# Swapping antibody residues against a DUF4288 protein

The target is a DUF4288 domain-containing protein from Bacillaceae: MENIYSVKLLFEHISSPESMPNKTFEETINIVRAAKIEDVDGLVKEHFKDVTYTNAFGEITTIKLVMILDIFELVDSLEKSLEFVEVYSHHIILDDEVFIEKGY

The starting antibody Fv, numbered sequentially along each chain: VH: QVQLQESGGGLVNLGGSMTLSCVASGFTFNYHAMSWVRQTPEKTLELVAAINGTGSRTYYPDTLKGRVTISRDNAKKTLYLQMSSLNFEDTALYYCARSGGPYLIPDYWGQGTTVTVSS VL: DIELTQSPPSLPVSLGDQVSISCRSSQSLLASKGLTLLHWYLQKPGQSPKLVIYKLSNRASGVPDRFSGSGSGTDFTLKISRVAAEDLGLYFCSQAIPRSWTFGSGTKLEIK

Predicted starting complex, target first:
């Protein structure tokens, strides 16, 4: 019997220092099937090995999984409906000075 | 909010030169690769030039190398395109575009500036 | 350069139809297991292109779930399950990694 987990993952994109003076991160949410929550860490780390590619500028870029930010067990069945299924829940309390910039 | 404003288009003579500008606001300009993409009258999209956030690396398609230069002024948050030896095939709507992350995916495009090459 | 060929070049539809747009690349776009760097744009009449799908199958912010992307290393499909009026326009596939930065030939989605 397997459960369904939503995992929030943090990846770092590492390029040559001359190309990127700031650190760049990618945040993803993934669905993982596992027998128990204790298995999720190992499954995620085995699946997301380091990836290296050369971009259009000729820069060598490595994507590393650096952190599992959160794991959430889905209590709703995905087999019946995908409409409005809660796959992640987290409370955020923002200060007035928080600035968020997003991109793809 | 992200804004990209292109300028410098217009009518140019065959064999001439042009300089286009794009002023950016609403994001940290030097964190983002920038590009020029043109749309021909036939509606074909072509990447003209791209430059990384620091300006240390550029990309040009082989067909345009030697007559195209992309540059950026990060202090003025401005992107530039210089083209020379213009021919009729350079007639197009020229878009300034921002890539949102390291995958080099243009996630915001300006409204474009039109260049028309005539004899 | 990597060539992206779309078909059909024009696709007349009725509102509510399910449609598929094809993009074929001259080389594999698979960067690693689970990472295919193919993207889709919609250009509505009189507007600049807008990102619809990135990295094969991920919808950009604000894109309805009737849009889906799929494919393999060289053959890709954008599907729209129930075409709405706001979906009409010119569709492009695109790639920028590893060595070239190219756009597909385009597919115009229009009313019959």

All structures and binding effects here are inferred by computation rather than observed.

## 1. CDR-H2 and CDR-L1

Problem: Would one expect heavy-chain N52T with light-chain A31I to bind less well than the starting parent?

Solution: No, better binding is predicted, and this becomes the parent. Heavy-chain T52 gives up a hydrogen bond to target E59 but adds target S19 to its packing against F57. Light-chain I31 reaches target Y53, which alanine did not. Either swap could be responsible.

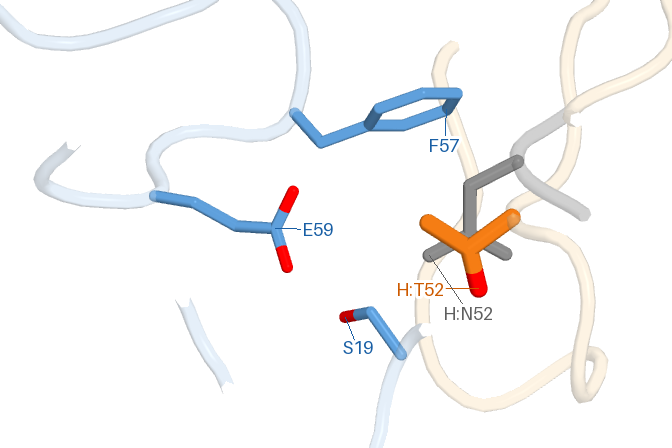
Heavy-chain N52T near target S19, F57 and E59, with the old side chain gray, the new orange and target residues blue. The close-ups each come from a single predicted structure, whose polar contacts are dashed; some don't hold up in repeat predictions, and the text doesn't count them.

## 2. CDR-H3

Problem: How does heavy-chain Y103F/I105H stack up against the parent?

Solution: Behind it in predicted binding. Phenylalanine lacks the hydroxyl that bonded to target E26, and histidine loses isoleucine's packing on target Y104. Light-chain contacts with that tyrosine also disappear.

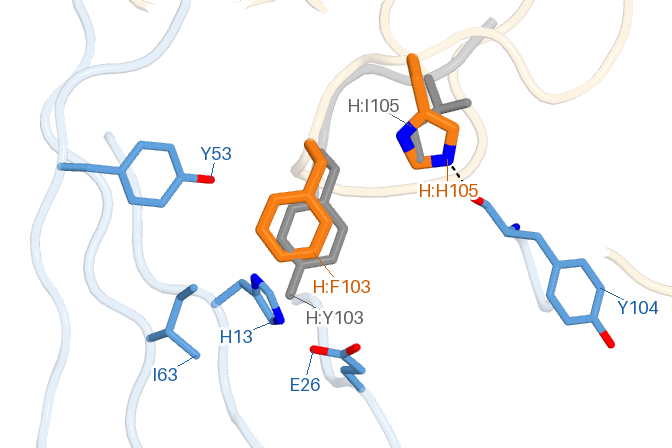
Heavy-chain Y103F and I105H near target H13, E26 and Y104.

## 3. CDR-L1 and CDR-L3

Problem: If built, would light-chain S32W/I97V beat the parent?

Solution: Probably not; they are predicted to be even, and the parent stays. Tryptophan's large ring finds only target V51, as serine did, while valine, like isoleucine, merely grazes the target around A56.

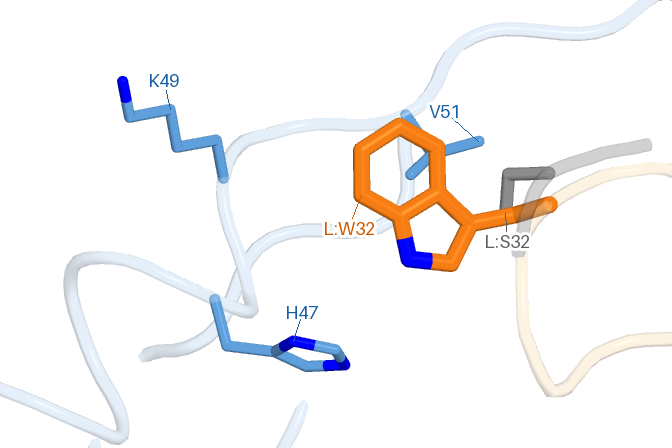
Light-chain S32W near target H47, K49 and V51.

## 4. CDR-H2

Problem: Would one anticipate weaker binding from heavy-chain I51L/T52V/S56N?

Solution: Yes, far weaker binding is predicted. In the parent, heavy-chain I51 brushes target F57, T52 rests against target S19 and F57, and S56 hydrogen-bonds to target E18 and S19. The variant cannot be placed reliably on the target, so its contacts offer no explanation.

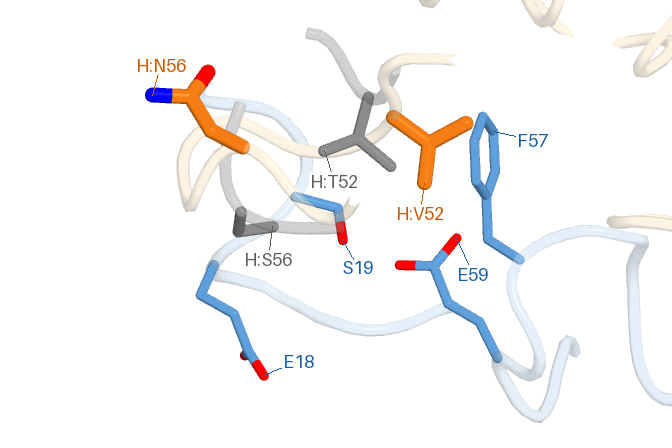
Heavy-chain T52V and S56N, overlaid on the parent's pose, near target E18, S19 and F57.

## 5. CDR-H2 and CDR-H3

Problem: How does heavy-chain R57H/D107E compare with the parent?

Solution: It trails in predicted binding. Arginine hydrogen-bonded to target S16 and the backbone of F57 and G58; the shorter histidine only leans on F57. Glutamate loses aspartate's contact with target Y104, and CDR-H1 bonds to target E101 vanish too.

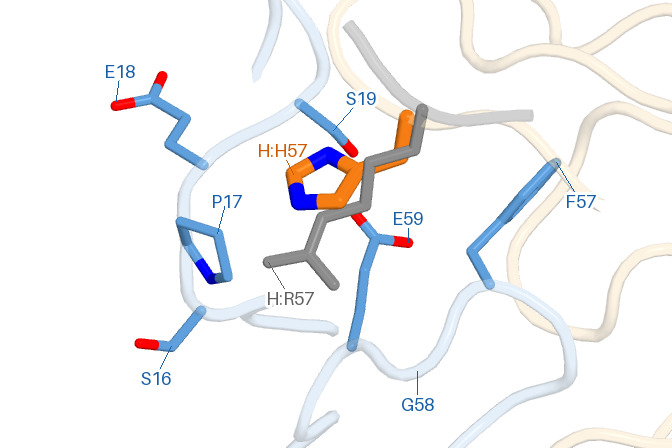
Heavy-chain R57H near target S16, F57, G58 and E59.

## 6. CDR-H2 and CDR-H3

Problem: Assuming heavy-chain R57A/G101L were built, would it beat the parent?

Solution: Probably not; it is predicted to fall far short. Alanine touches target F57 but cannot make arginine's hydrogen bonds. Leucine presses on target M20, whereas glycine only skimmed target Y104. The antibody shifts and loses bonds to target S19 and E101, perhaps to make room for the leucine.

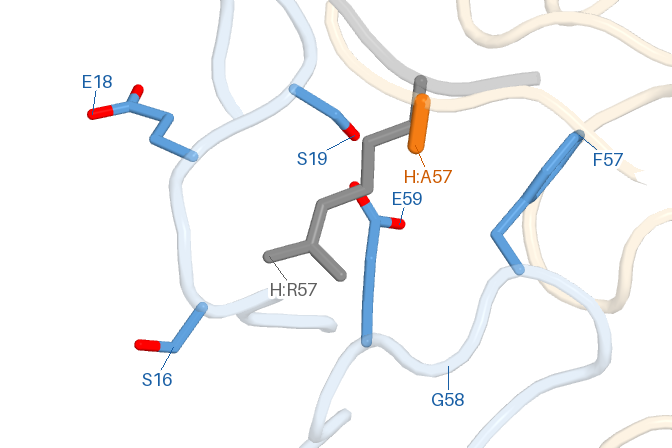
Heavy-chain R57A near target S16, F57, G58 and E59.

## 7. CDR-H3 and CDR-L1

Problem: Would one expect heavy-chain P102L with light-chain S32K to bind less well?

Solution: Yes, weaker binding is anticipated. Leucine keeps proline's contacts with target H13 and T24 and adds E26 and Y104, but the backbone bond to target Y53 goes. Lysine still meets target V51, while neighboring light-chain K33 leaves target H47. Proline's rigidity may matter more than extra contact.

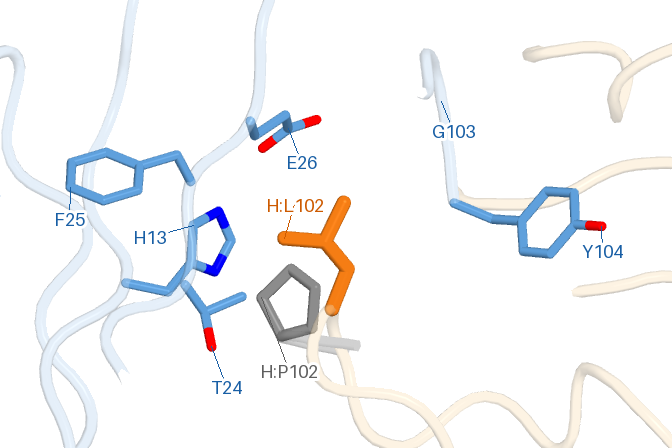
Heavy-chain P102L near target H13, T24, E26 and Y104.

## 8. CDR-H1, CDR-H2 and CDR-L3

Problem: How does heavy-chain H32Y/T54D with light-chain P98N stack up?

Solution: Ahead in predicted binding, so it becomes the parent. Tyrosine keeps histidine's bond to target E101, while aspartate sheds threonine's bonds to target E18 and S19. Asparagine, unlike proline, has a backbone NH, and it pairs with the backbone of target T54. Light-chain A96 and R99 likewise pair with target A56 and N55. This backbone pairing may outweigh the losses, though no swap is tested alone.

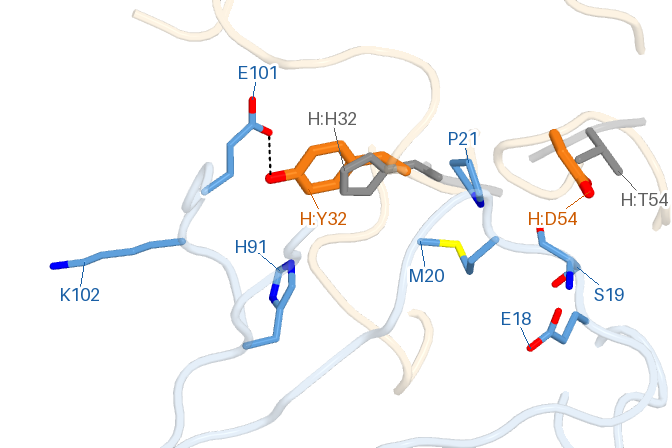
Heavy-chain T54D and H32Y near target E18, S19 and E101.

## 9. CDR-H3 and CDR-L2

Problem: If built, would heavy-chain Y103K with light-chain S61A beat the parent?

Solution: Probably not; it is predicted to fall short. Lysine forms a salt bridge with target E26 but loses tyrosine's packing on target E26 and I63. The light-chain swap loses a backbone bond to target Y104. With variant 2, this suggests the pocket favors both ring and hydroxyl.

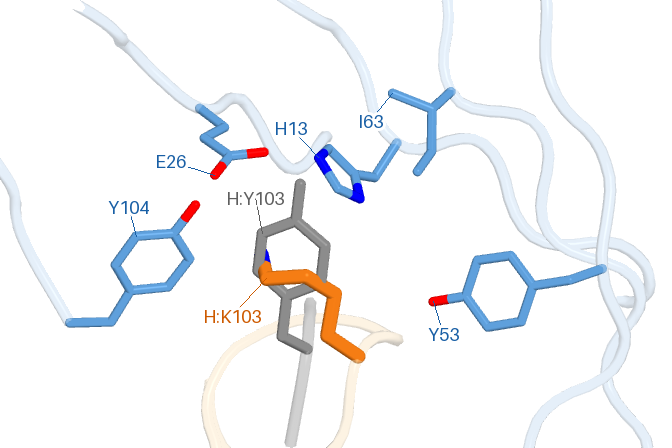
Heavy-chain Y103K near target H13, E26 and I63.

## 10. CDR-H3 and CDR-L3

Problem: Would one anticipate weaker binding from heavy-chain G101Y with light-chain R99Y?

Solution: Yes, that is the prediction. The light-chain tyrosine retains the backbone bond to target N55 and adds packing on target T54. The heavy-chain tyrosine reaches target S19 and M20, while its neighbor P102 leaves target T24. As in variant 6, bulk replacing glycine may disturb the loop.

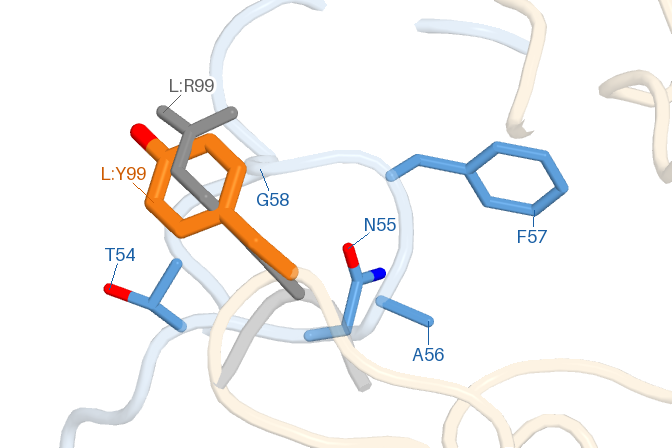
Light-chain R99Y near target T54, N55 and G58.

## 11. CDR-H2, CDR-H3 and CDR-L2

Problem: How does heavy-chain T52W/P102H with light-chain K55S compare with the parent?

Solution: Far behind in predicted binding. Tryptophan adds contact with target M20, and histidine trades target T24 and H91 for I14 and S15. Serine forfeits lysine's salt bridges to target E26 and E86 and its bond to S89. Losing that charge pairing is a plausible cause, but the swaps cannot be separated.

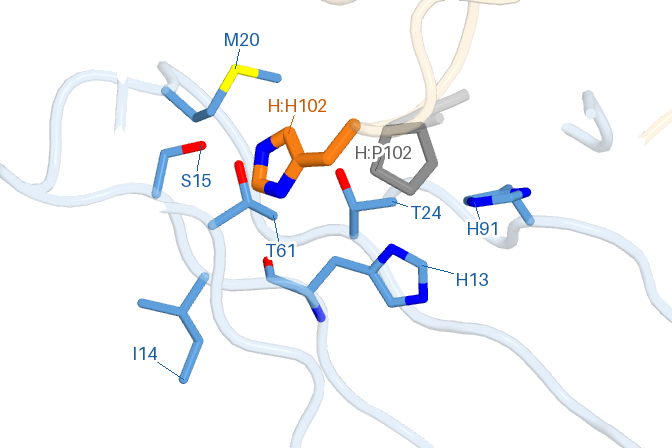
Heavy-chain P102H near target H13, I14, S15, T24 and H91.

## 12. CDR-H2

Problem: Assuming heavy-chain S56A/R57K were built, would it beat the parent?

Solution: Probably not; a tie is predicted, and the parent stays. Serine hardly engages target E18 and S19 in this parent, so alanine has little to lose. Lysine drops a bond to the target F57 backbone but still lies against F57 and E59, preserving length and positive charge.

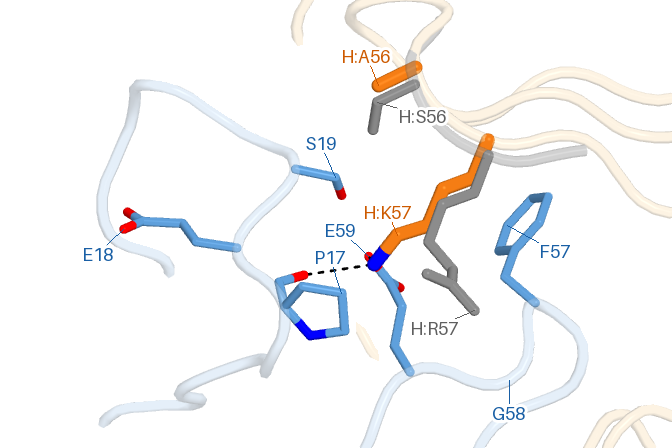
Heavy-chain R57K and S56A near target S19, F57 and E59.

## 13. CDR-H2 and CDR-L2

Problem: Would one expect heavy-chain G53P with light-chain N58L to bind less well?

Solution: No, better binding is anticipated, and this becomes the parent. Glycine only brushed target S19; proline settles against target M20 and may stiffen the loop. Leucine loses asparagine's bond to target E86 with no steady replacement here, so the contacts point tentatively to proline.

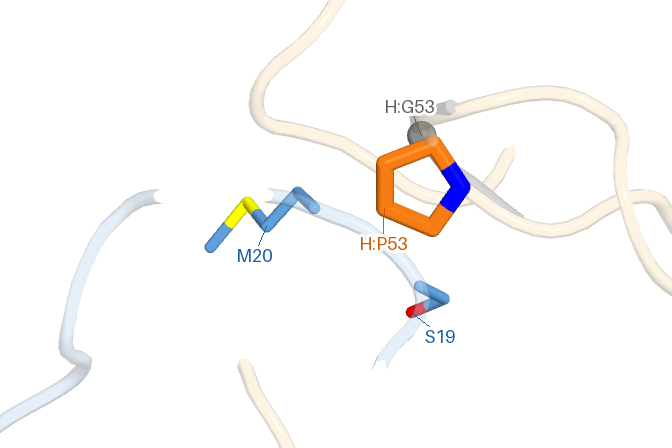
Heavy-chain G53P near target S19 and M20.

## 14. The heavy-chain loops

Problem: How does heavy-chain N30Y/T52N/L104K stack up?

Solution: Behind the parent in predicted binding. Tyrosine loses a faint contact with target M20. Asparagine bonds to target S19 but gives up threonine's packing on S19 and F57, and lysine keeps target F57 but loses N55. The nonpolar cover around that phenylalanine probably suffers.

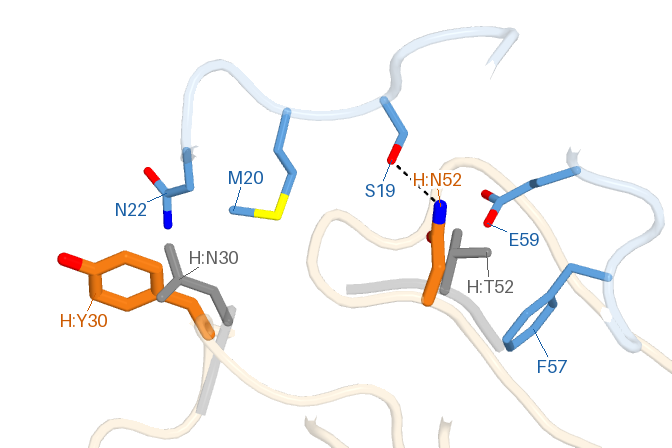
Heavy-chain T52N and N30Y near target S19, M20 and F57.

## 15. CDR-H1 and CDR-L3

Problem: If built, would heavy-chain Y32H with light-chain N98H beat the parent?

Solution: Probably not; they are predicted to be level, and the parent stays. The heavy-chain histidine bonds to target E101, which tyrosine only grazes in this parent. The light-chain histidine keeps the backbone bond to target T54, suggesting that this pairing does not need asparagine.

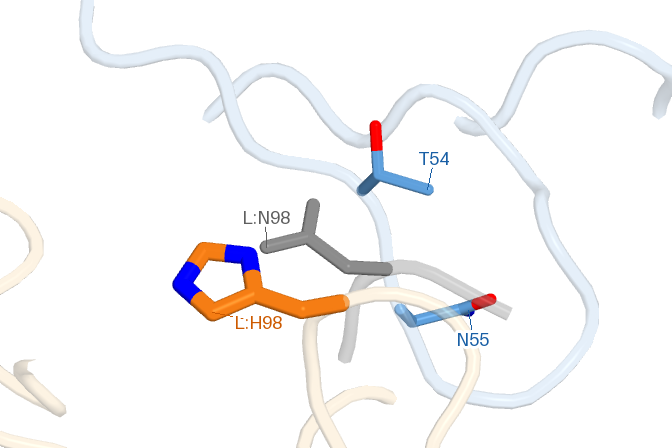
Light-chain N98H near target T54 and N55.

## 16. CDR-H2

Problem: Would one anticipate weaker binding from heavy-chain D54T/R57K?

Solution: No, stronger binding is predicted, and this becomes the parent. Aspartate touched only target S19; threonine bonds to the backbone of target E18 and S19 and reaches P21. Heavy-chain S56 re-engages the same loop. Lysine stays against target E59 without arginine's salt bridge. Since R57K brought no gain in variant 12, threonine is the likelier contributor, perhaps also by removing negative charge near target E18.

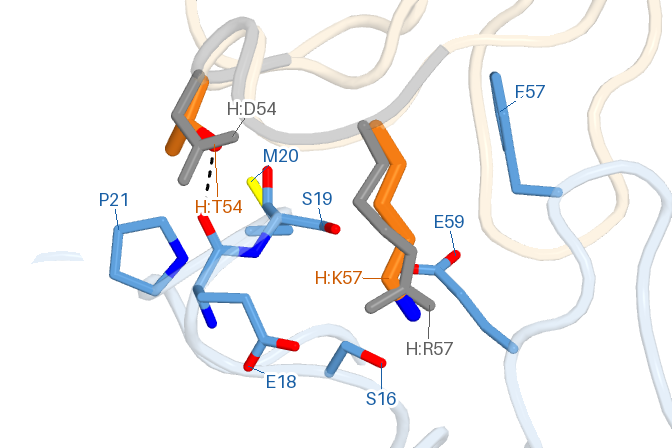
Heavy-chain D54T and R57K near target E18, S19, P21 and E59.

## 17. CDR-H2 and CDR-L3

Problem: How does heavy-chain P53G/T54D with light-chain R99K compare with the parent?

Solution: It trails in predicted binding. Glycine lets go of target M20, and aspartate loses threonine's bonds to target E18 and S19. Lysine preserves arginine's contacts with target N55 and G58, so the heavy-chain pair probably accounts for the drop.

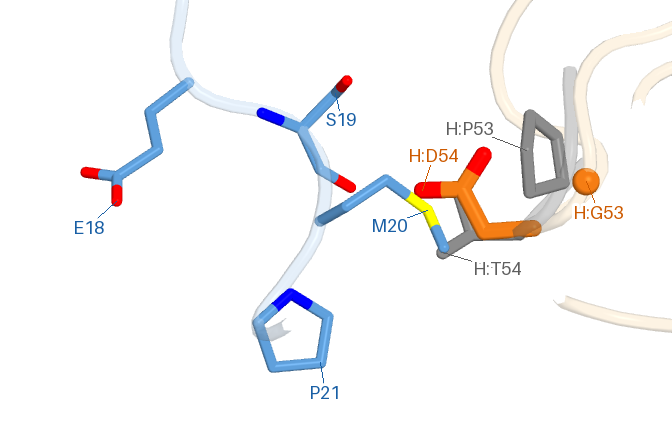
Heavy-chain T54D and P53G near target E18, S19, M20 and P21.

## 18. CDR-H1 and CDR-H2

Problem: Assuming heavy-chain A33Y/A50M were built, would it beat the parent?

Solution: Probably not; it is predicted to fall short. Both larger residues keep the alanines' contact with target F57; tyrosine adds a bond to target E59, and methionine reaches target A56. However, heavy-chain T54 and S56 lose packing on target E18, suggesting that the bulk nudges CDR-H2 out of place.

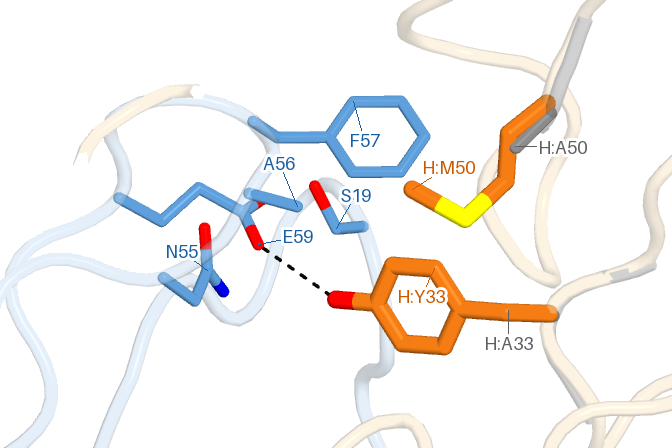
Heavy-chain A33Y and A50M near target A56, F57 and E59.

## What this target wants

Variant 16 is the best overall, with predicted binding far better than the start. It carries heavy-chain H32Y, N52T, G53P and R57K, and light-chain A31I, N58L and P98N.

Its sequence: VH: QVQLQESGGGLVNLGGSMTLSCVASGFTFNYYAMSWVRQTPEKTLELVAAITPTGSKTYYPDTLKGRVTISRDNAKKTLYLQMSSLNFEDTALYYCARSGGPYLIPDYWGQGTTVTVSS VL: DIELTQSPPSLPVSLGDQVSISCRSSQSLLISKGLTLLHWYLQKPGQSPKLVIYKLSLRASGVPDRFSGSGSGTDFTLKISRVAAEDLGLYFCSQAINRSWTFGSGTKLEIK

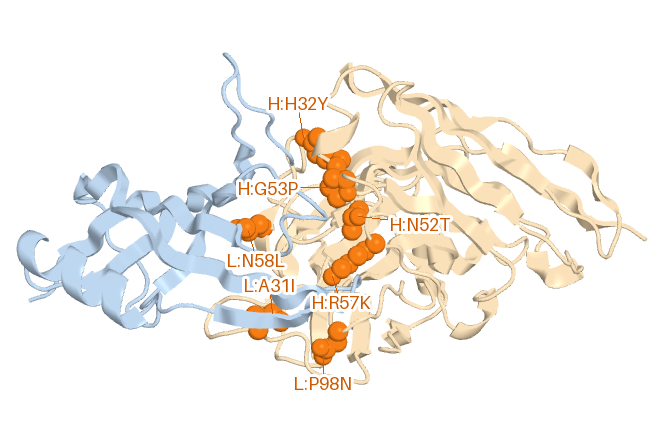
The final complex, with the target pale blue, the antibody pale orange and changed side chains as orange spheres.

Because swaps came in groups, individual preferences remain inferences. On the heavy chain, the predictions favor compact T52, P53, T54 and S56 against the target's E18–P21 loop, and a long, positive residue at 57 beside target E59. Small A33 and A50, with nonpolar L104, suit target F57. In CDR-H3, they favor G101, rigid P102 against target H13 and T24, and Y103 bonding to target E26.

On the light chain, they favor nonpolar I31 on target Y53, positive K55 between target E26 and E86, and a CDR-L3 backbone free to pair with target T54–A56. Both chains should keep their hold on target Y104.

The predictions disfavor bulk at heavy-chain 33, 50, 52, 101 and 102, short side chains at heavy-chain 57, and new contacts gained at the cost of established ones.